Substitutions in a minibinder against a ragweed VPS37 domain

The binder covered a largely helical surface of the VPS37 C-terminal domain-containing protein from Ambrosia artemisiifolia. This surface ran from a patch of leucines and aromatic rings, through a stretch rich in basic side chains, to a second group of leucines. Every outcome here is a prediction drawn from a computer model of the complex, and neither the structures nor the binding were measured.

Target sequence: MIIRTSELASAQEKLNDLTKQKAEILKSYSPGSLLHKLQESMDKTDEESETLHQQLLDKEIDLATFVQRYKKLRVVYHKRALTHLAAKTSVVG

Starting binder, 88 residues: MSLINKLKKIIAEFLKKFNIDGSSSEASKELFELLEKIAKIEKKKKKVKKKKKKKKEEKIEKKLPKAVIKVFKKIDKFIKKHYKKLLA

The two are predicted to dock like this:
Amino acid sequence: MIIRTSELASAQEKLNDLTKQKAEILKSYSPGSLLHKLQESMDKTDEESETLHQQLLDKEIDLATFVQRYKKLRVVYHKRALTHLAAKTSVVG
Amino acid sequence: MSLINKLKKIIAEFLKKFNIDGSSSEASKELFELLEKIAKIEKKKKKVKKKKKKKKEEKIEKKLPKAVIKVFKKIDKFIKKHYKKLLA
Repeated sequence: MIIRTSELASAQEKLNDLTKQKAEILKSYSPGSLLHKLQESMDKTDEESETLHQQLLDKEIDLATFVQRYKKLRVVYHKRALTHLAAKTSVVG
Repeated sequence: MSLINKLKKIIAEFLKKFNIDGSSSEASKELFELLEKIAKIEKKKKKVKKKKKKKKEEKIEKKLPKAVIKVFKKIDKFIKKHYKKLLA
């Protein structure tokens, strides 16, 4: 009885450790991890967009250059936002 | 091509890429009001530039970039609202 109680405690600890390792592996490849990387990319693109705003206000670029560059950044942003949203609804169920 | 017409074309391109037609009339009204504001600022800039006098021209030149930035921020909200509707 005492041996079984001690062996049960050891098995429980090992199971907890394996469960923790499994959760870490699943988290690394999970849809949530992929969505997080998309969000980081979108945040970086937003930062670049704010830099273009400031460059325009500071007259470092002219209006034609701003419109051209800003258009490109916002197309990329919205394509990634749409992908993020589609992945969220189809994978995270 | 005037700035207004260039911006209208860019807005149409954004909306088309995301399958948003112009029938979204409430958000379209806000965008077109901002475009009208840009048109007025552009006309004032051209008048002041011919006279080249001076604190007034500088004030107008600051307003034009800010108004253009506002239009693009409204486009962003418009697109964001649209794809949230697709998933509701």

The binder met the target through helices 1 and 3. Each variant was made from, and compared with, the best design so far, called the incumbent. All substitutions were in the binder.

Variant 1. I69K replaced a helix 3 isoleucine that lay against target H53, L56, L57 and F66. The result was a large predicted loss, and the model could not place the binder reliably. A charged amine was probably a poor occupant for this mostly nonpolar pocket.

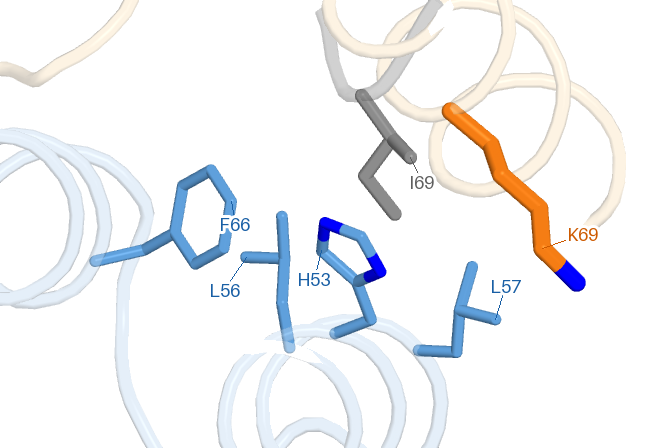
I69K overlaid on the earlier pose near target H53, L56, L57 and F66, with the old side chain gray, the new one orange and target residues blue. Throughout, dashed lines are the polar contacts of just the one model drawn; the text follows the consensus of the predictions, so the two can differ.

Variant 2. F18R/E61N changed a helix 1 ring that touched target H78 and L82, and a helix 3 glutamate that formed a salt bridge with target K59. Predicted binding was greatly reduced, with no dependable pose. Either the missing hydrophobic contact or the missing ion pair could have been responsible.

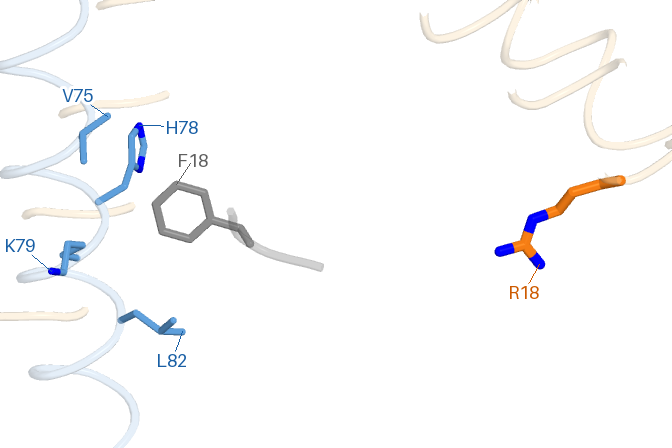
F18R overlaid on the earlier pose, with target V75, H78, K79 and L82.

Variant 3. F14H/D76Q altered a phenylalanine resting against target R74 and V75, and an aspartate that formed a salt bridge with R74 and a hydrogen bond with target H78. The pair was predicted to destabilize the complex severely, and the binder's position became uncertain. A more polar ring and a neutralized charge were both plausible causes.

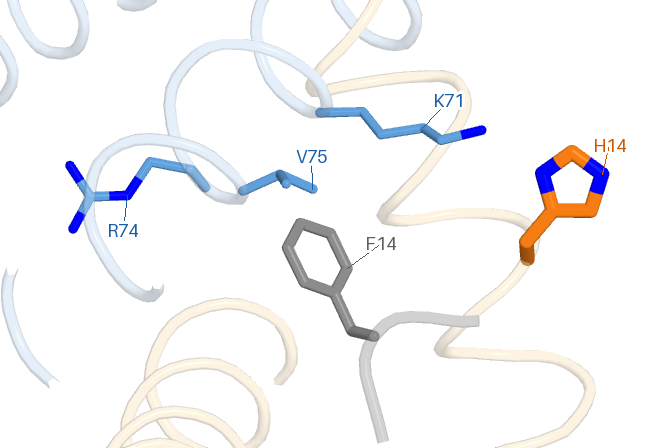
F14H overlaid on the earlier pose, with target K71, R74 and V75.

Variant 4. D76K reversed the charge of the aspartate that engaged target R74 and H78. A large predicted loss followed, again without a trustworthy pose. Lysine presumably gave up the salt bridge and brought a positive charge close to the arginine.

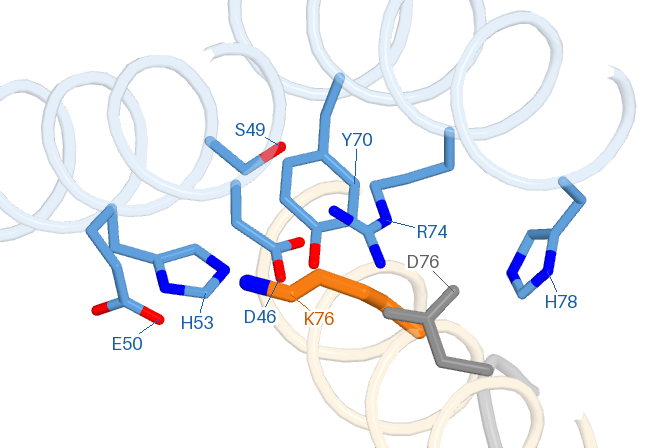
D76K overlaid on the earlier pose, with target residues including Y70, R74 and H78.

Variant 5. I69V took one carbon from the side chain touching target H53, L56, L57 and F66. Predicted binding fell sharply, and no convincing arrangement emerged. Since valine and lysine both fared badly, the pocket appeared to need isoleucine's reach and shape as well as its nonpolar character.

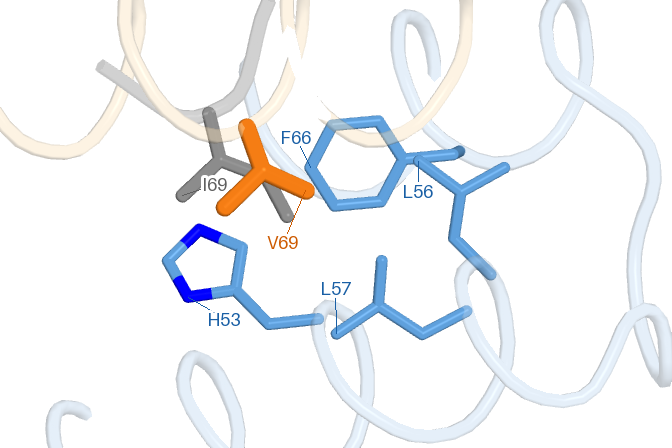
I69V beside target H53, L56, L57 and F66.

Variant 6. I10V made the same trim in helix 1, where the isoleucine contacted target V67 and K71. Predicted binding improved, and this variant became the incumbent. V10 kept only K71, while binder L3 left target L63 and binder K66 left target L57. These lost contacts did not explain the gain, although a smaller residue may have let the helix settle differently.

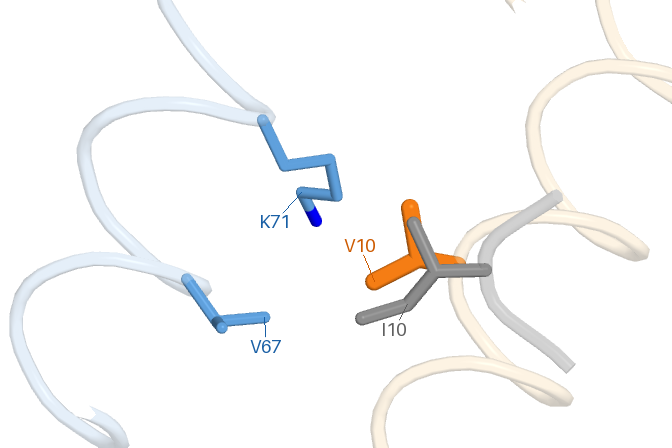
I10V beside target V67 and K71.

Variant 7. D76A removed the carboxylate that bound target R74 and H78. This was predicted to destabilize the complex greatly, leaving no reliable pose. Alanine added neither bulk nor repulsion, which suggested that the aspartate's own interactions were needed.

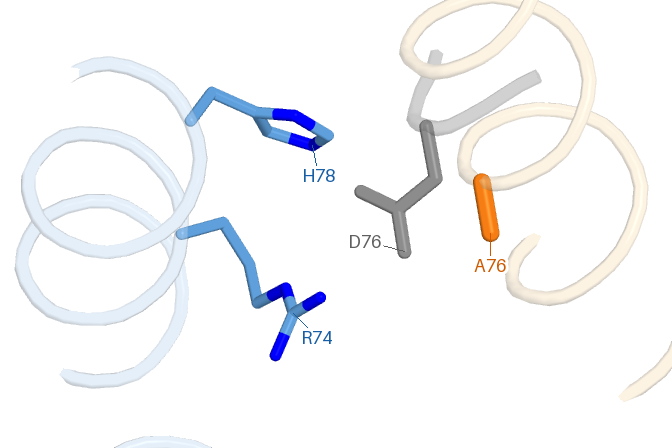
D76A overlaid on the earlier pose, with target R74 and H78.

Variant 8. K6Q replaced a helix 1 lysine that only grazed target A64. It gave a predicted gain and joined I10V in the incumbent. Q6 formed a hydrogen bond to the backbone of A64 and lay against target V67. The neutral amide probably made better use of this position by combining a polar bond with close packing.

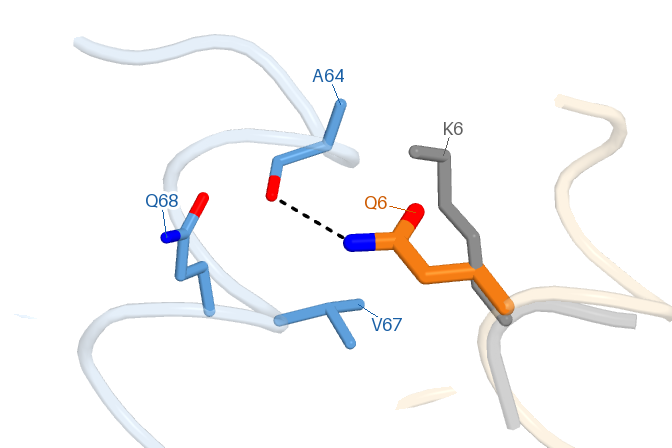
K6Q beside target A64, V67 and Q68.

Variant 9. P65K/I79V changed two helix 3 residues, a proline touching target L56 and an isoleucine touching target H78. The pair was predicted to stabilize the complex, and both were carried forward. K65 kept the L56 contact and added a hydrogen bond to its backbone, V79 still reached H78, and binder I69 lost touch with L56. The new bond, a more regular helix without proline, or the smaller valine could each have helped; their shares remained unknown.

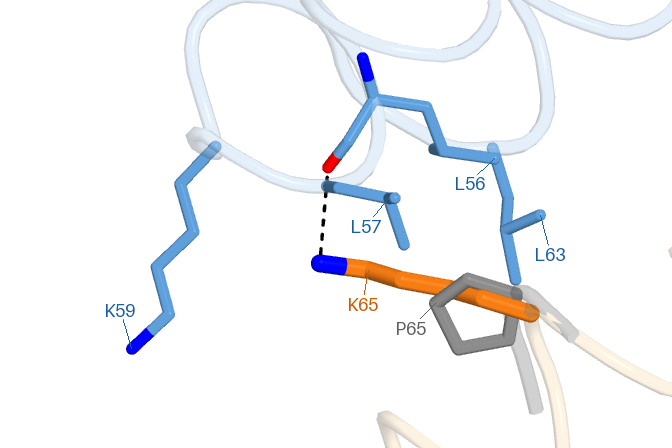
P65K beside target L56, L57, K59 and L63.

Variant 10. S24D put a negative charge at a loop position with no persistent target contact. Predicted binding was essentially unchanged, and the incumbent stayed. D24 also made no lasting contact, so it was probably too distant to matter.

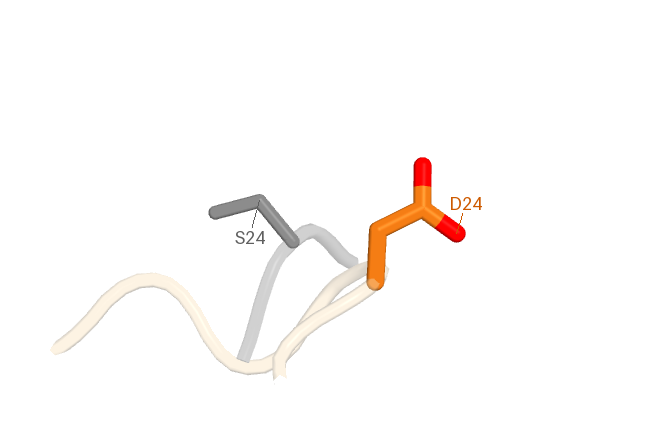
S24D, with no target residue near enough to draw.

Variant 11. F72H replaced a helix 3 ring nestled among target F66, V67, Y70 and K71. The predicted loss was large. H72 kept the first three contacts but lost K71. Binder F18 and L86 left target L82, and binder K80 came near the like charge of target R74, although binder I69 gained target L56 and L57. The smaller, polar ring probably suited this hydrophobic site poorly despite touching most of the same residues.

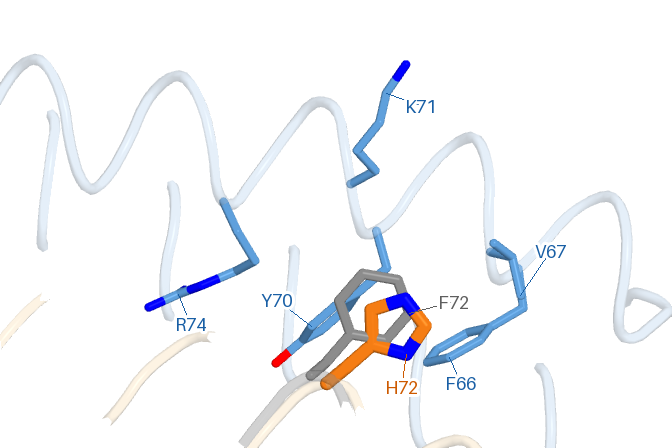
F72H among target F66, V67, Y70, K71 and R74.

Variant 12. L3I changed the branching of a helix 1 residue that was by then back against target L63. The prediction stayed about level, so L3 was retained. I3 touched both L63 and target A64, and binder F18 gained target V75. This end of the interface seemed to accept either aliphatic shape, with no benefit from the added contacts.

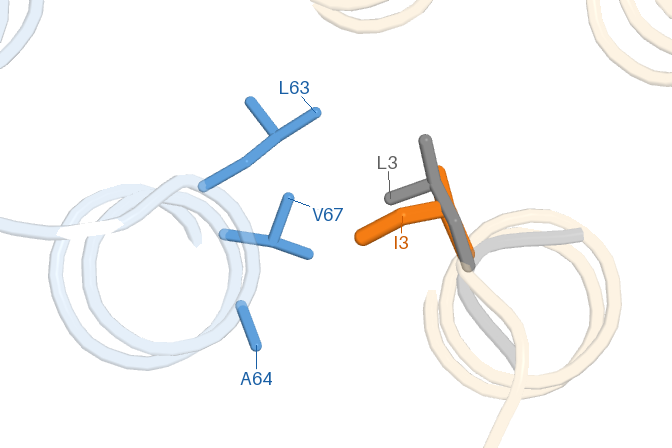
L3I beside target L63, A64 and V67.

Variant 13. K73R/Y83I changed a lysine that brushed target E50 and Y70, and a tyrosine that hydrogen-bonded to target H78 and contacted A81, L82 and L85. Predicted binding hardly moved, and neither substitution was kept. R73 only skimmed target H53, while I83 retained just L82. Binder F14 lost target K71, binder F18 and L86 lost L82, and binder K17 approached the like charge of target K79. Both positions seemed tolerant, though opposing effects could have cancelled.

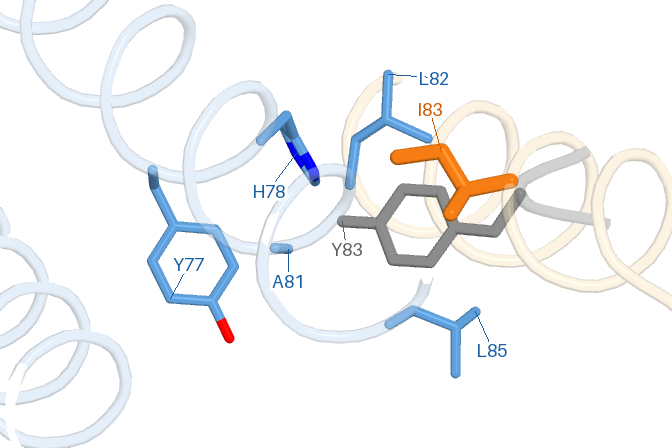
Y83I beside target Y77, H78, A81, L82 and L85.

Variant 14. L87A shortened a leucine near the binder's C-terminus that touched target L82, L85 and A86. There was no clear predicted gain or loss, and the incumbent stood. A87 reached only L85, suggesting that packing at this far edge contributed little.

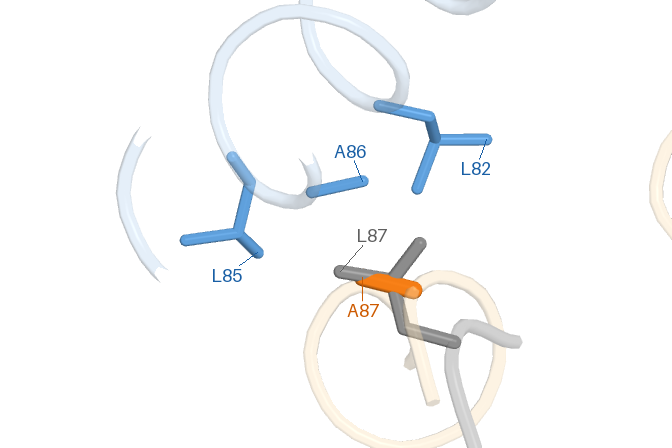
L87A beside target L82, L85 and A86.

Variant 15. E13D/V68F shortened a glutamate that formed a salt bridge with target K71 and enlarged a valine lying against target L63 and F66. Predicted binding was reduced. D13 had no stable contact, and F68 traded F66 for target V67. In helix 1, Q6 lost its bond to target A64, Q6 and L7 left V67, and V10, F14 and F18 gained other contacts. The broken ion pair or crowding by the ring could each have caused the loss.

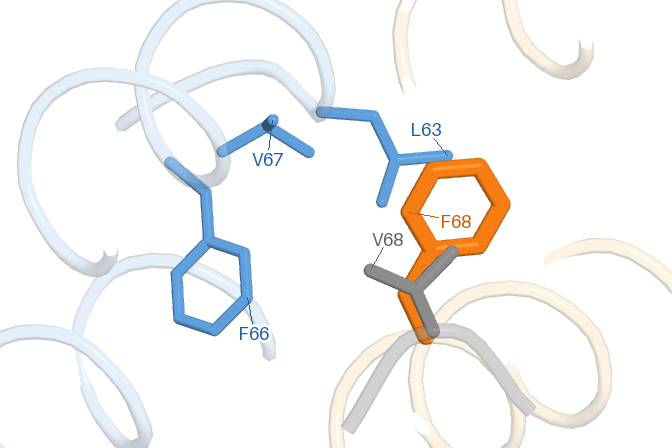
V68F beside target L63, F66 and V67.

Variant 16. D76H placed an imidazole where the aspartate engaged target R74 and H78. The complex was predicted to be much less stable. H76 instead hydrogen-bonded to target D46 and touched Y77, while binder Q6 and L7 lost their hold around target A64 and V67. The binder appeared to have shifted, and new contacts made by its K17 and I69 did not compensate. As with the other replacements here, loss of the carboxylate was the likely cause.

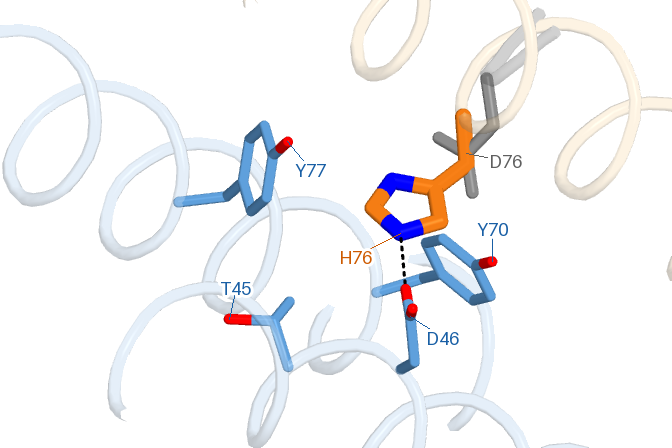
D76H with the old binder overlaid on the new pose, showing target T45, D46, Y70 and Y77.

Variant 17. Y83L replaced only the tyrosine that bonded to target H78 and touched A81, L82 and L85. Predicted binding was about the same, and the incumbent remained. L83 kept only L82, which binder F18 and L86 no longer reached, and binder F14 lost target K71. Together with variant 13, this suggested that an aliphatic residue could stand in for the ring and its hydroxyl.

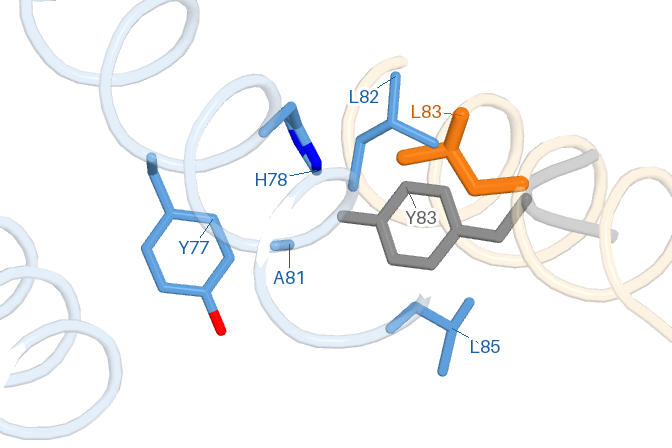
Y83L beside target Y77, H78, A81, L82 and L85.

Variant 18. V68L added one carbon to the valine between target L63 and F66. It brought a predicted loss. L68 touched F66 and V67 but left L63, binder I69 exchanged target F66 for L56, and binder K65 gained target L57. Binder K17 also neared target K79. Extra bulk probably disturbed the neighboring packing, which would fit V68F as well.

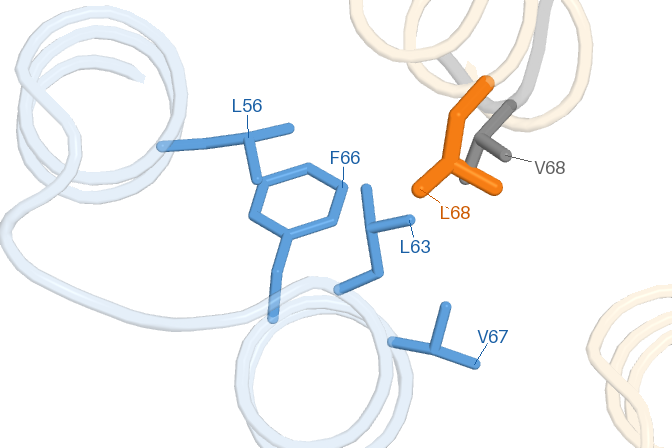
V68L beside target L56, L63, F66 and V67.

Variant 19. E61F replaced a glutamate that, in the incumbent, no longer paired with target K59 and made only glancing contact with target L63. The substitution was predicted to destabilize the complex. F61 settled against L63, and binder K17 again drew near target K79. The contacts offered no clear explanation, though losing an acid from so lysine-rich a binder may have been unfavorable.

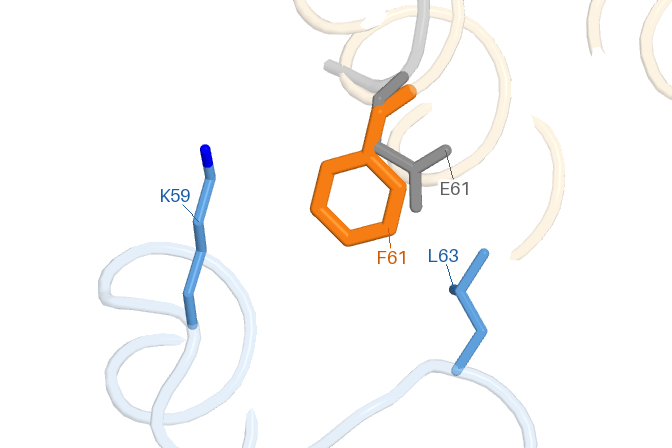
E61F beside target K59 and L63.

The best design overall was variant 9, which carried K6Q/I10V/P65K/I79V. It showed a large predicted gain over the starting binder, and its interface was modelled with confidence.

Final binder: MSLINQLKKVIAEFLKKFNIDGSSSEASKELFELLEKIAKIEKKKKKVKKKKKKKKEEKIEKKLKKAVIKVFKKIDKFVKKHYKKLLA

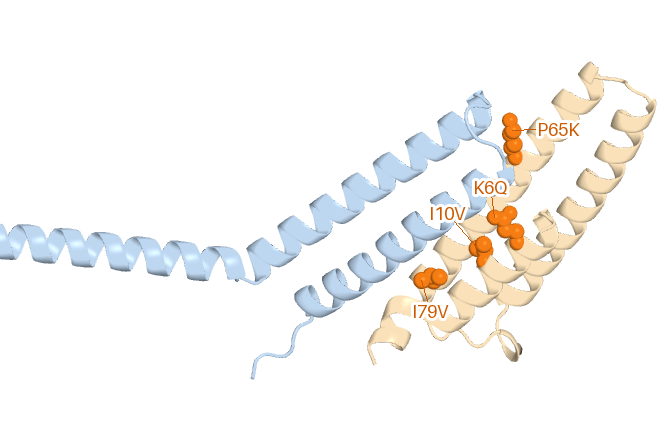
The final complex, with the target pale blue, the binder pale orange and the side chains that differed from the start shown as orange spheres.

For this target, the predictions favored three anchors on binder helix 3: isoleucine at 69 against target H53 and F66, phenylalanine at 72 among target F66, V67, Y70 and K71, and aspartate at 76 facing target R74 and H78. Every replacement tried at these positions brought a large predicted loss, even the small step from isoleucine to valine. Beside them, position 68 favored a compact valine over larger side chains.

Around that core, the predictions favored valine at binder position 10 and a glutamine at 6 able to reach the backbone of target A64. K65, bonded to the backbone of target L56, and V79 were supported only as a pair. Binder E13, F14 and F18 seemed worth keeping, although each was changed only alongside another residue. Positions 3, 24, 83 and 87 tolerated the substitutions tried, as did 73 in combination.

The changes to avoid were polar or smaller residues at 69 and 72, loss of the acid at 76, added bulk at 68 and phenylalanine at 61. Extra contacts alone were a poor guide to predicted binding, which seemed to depend more on a close fit in the nonpolar patch and a carboxylate facing target R74.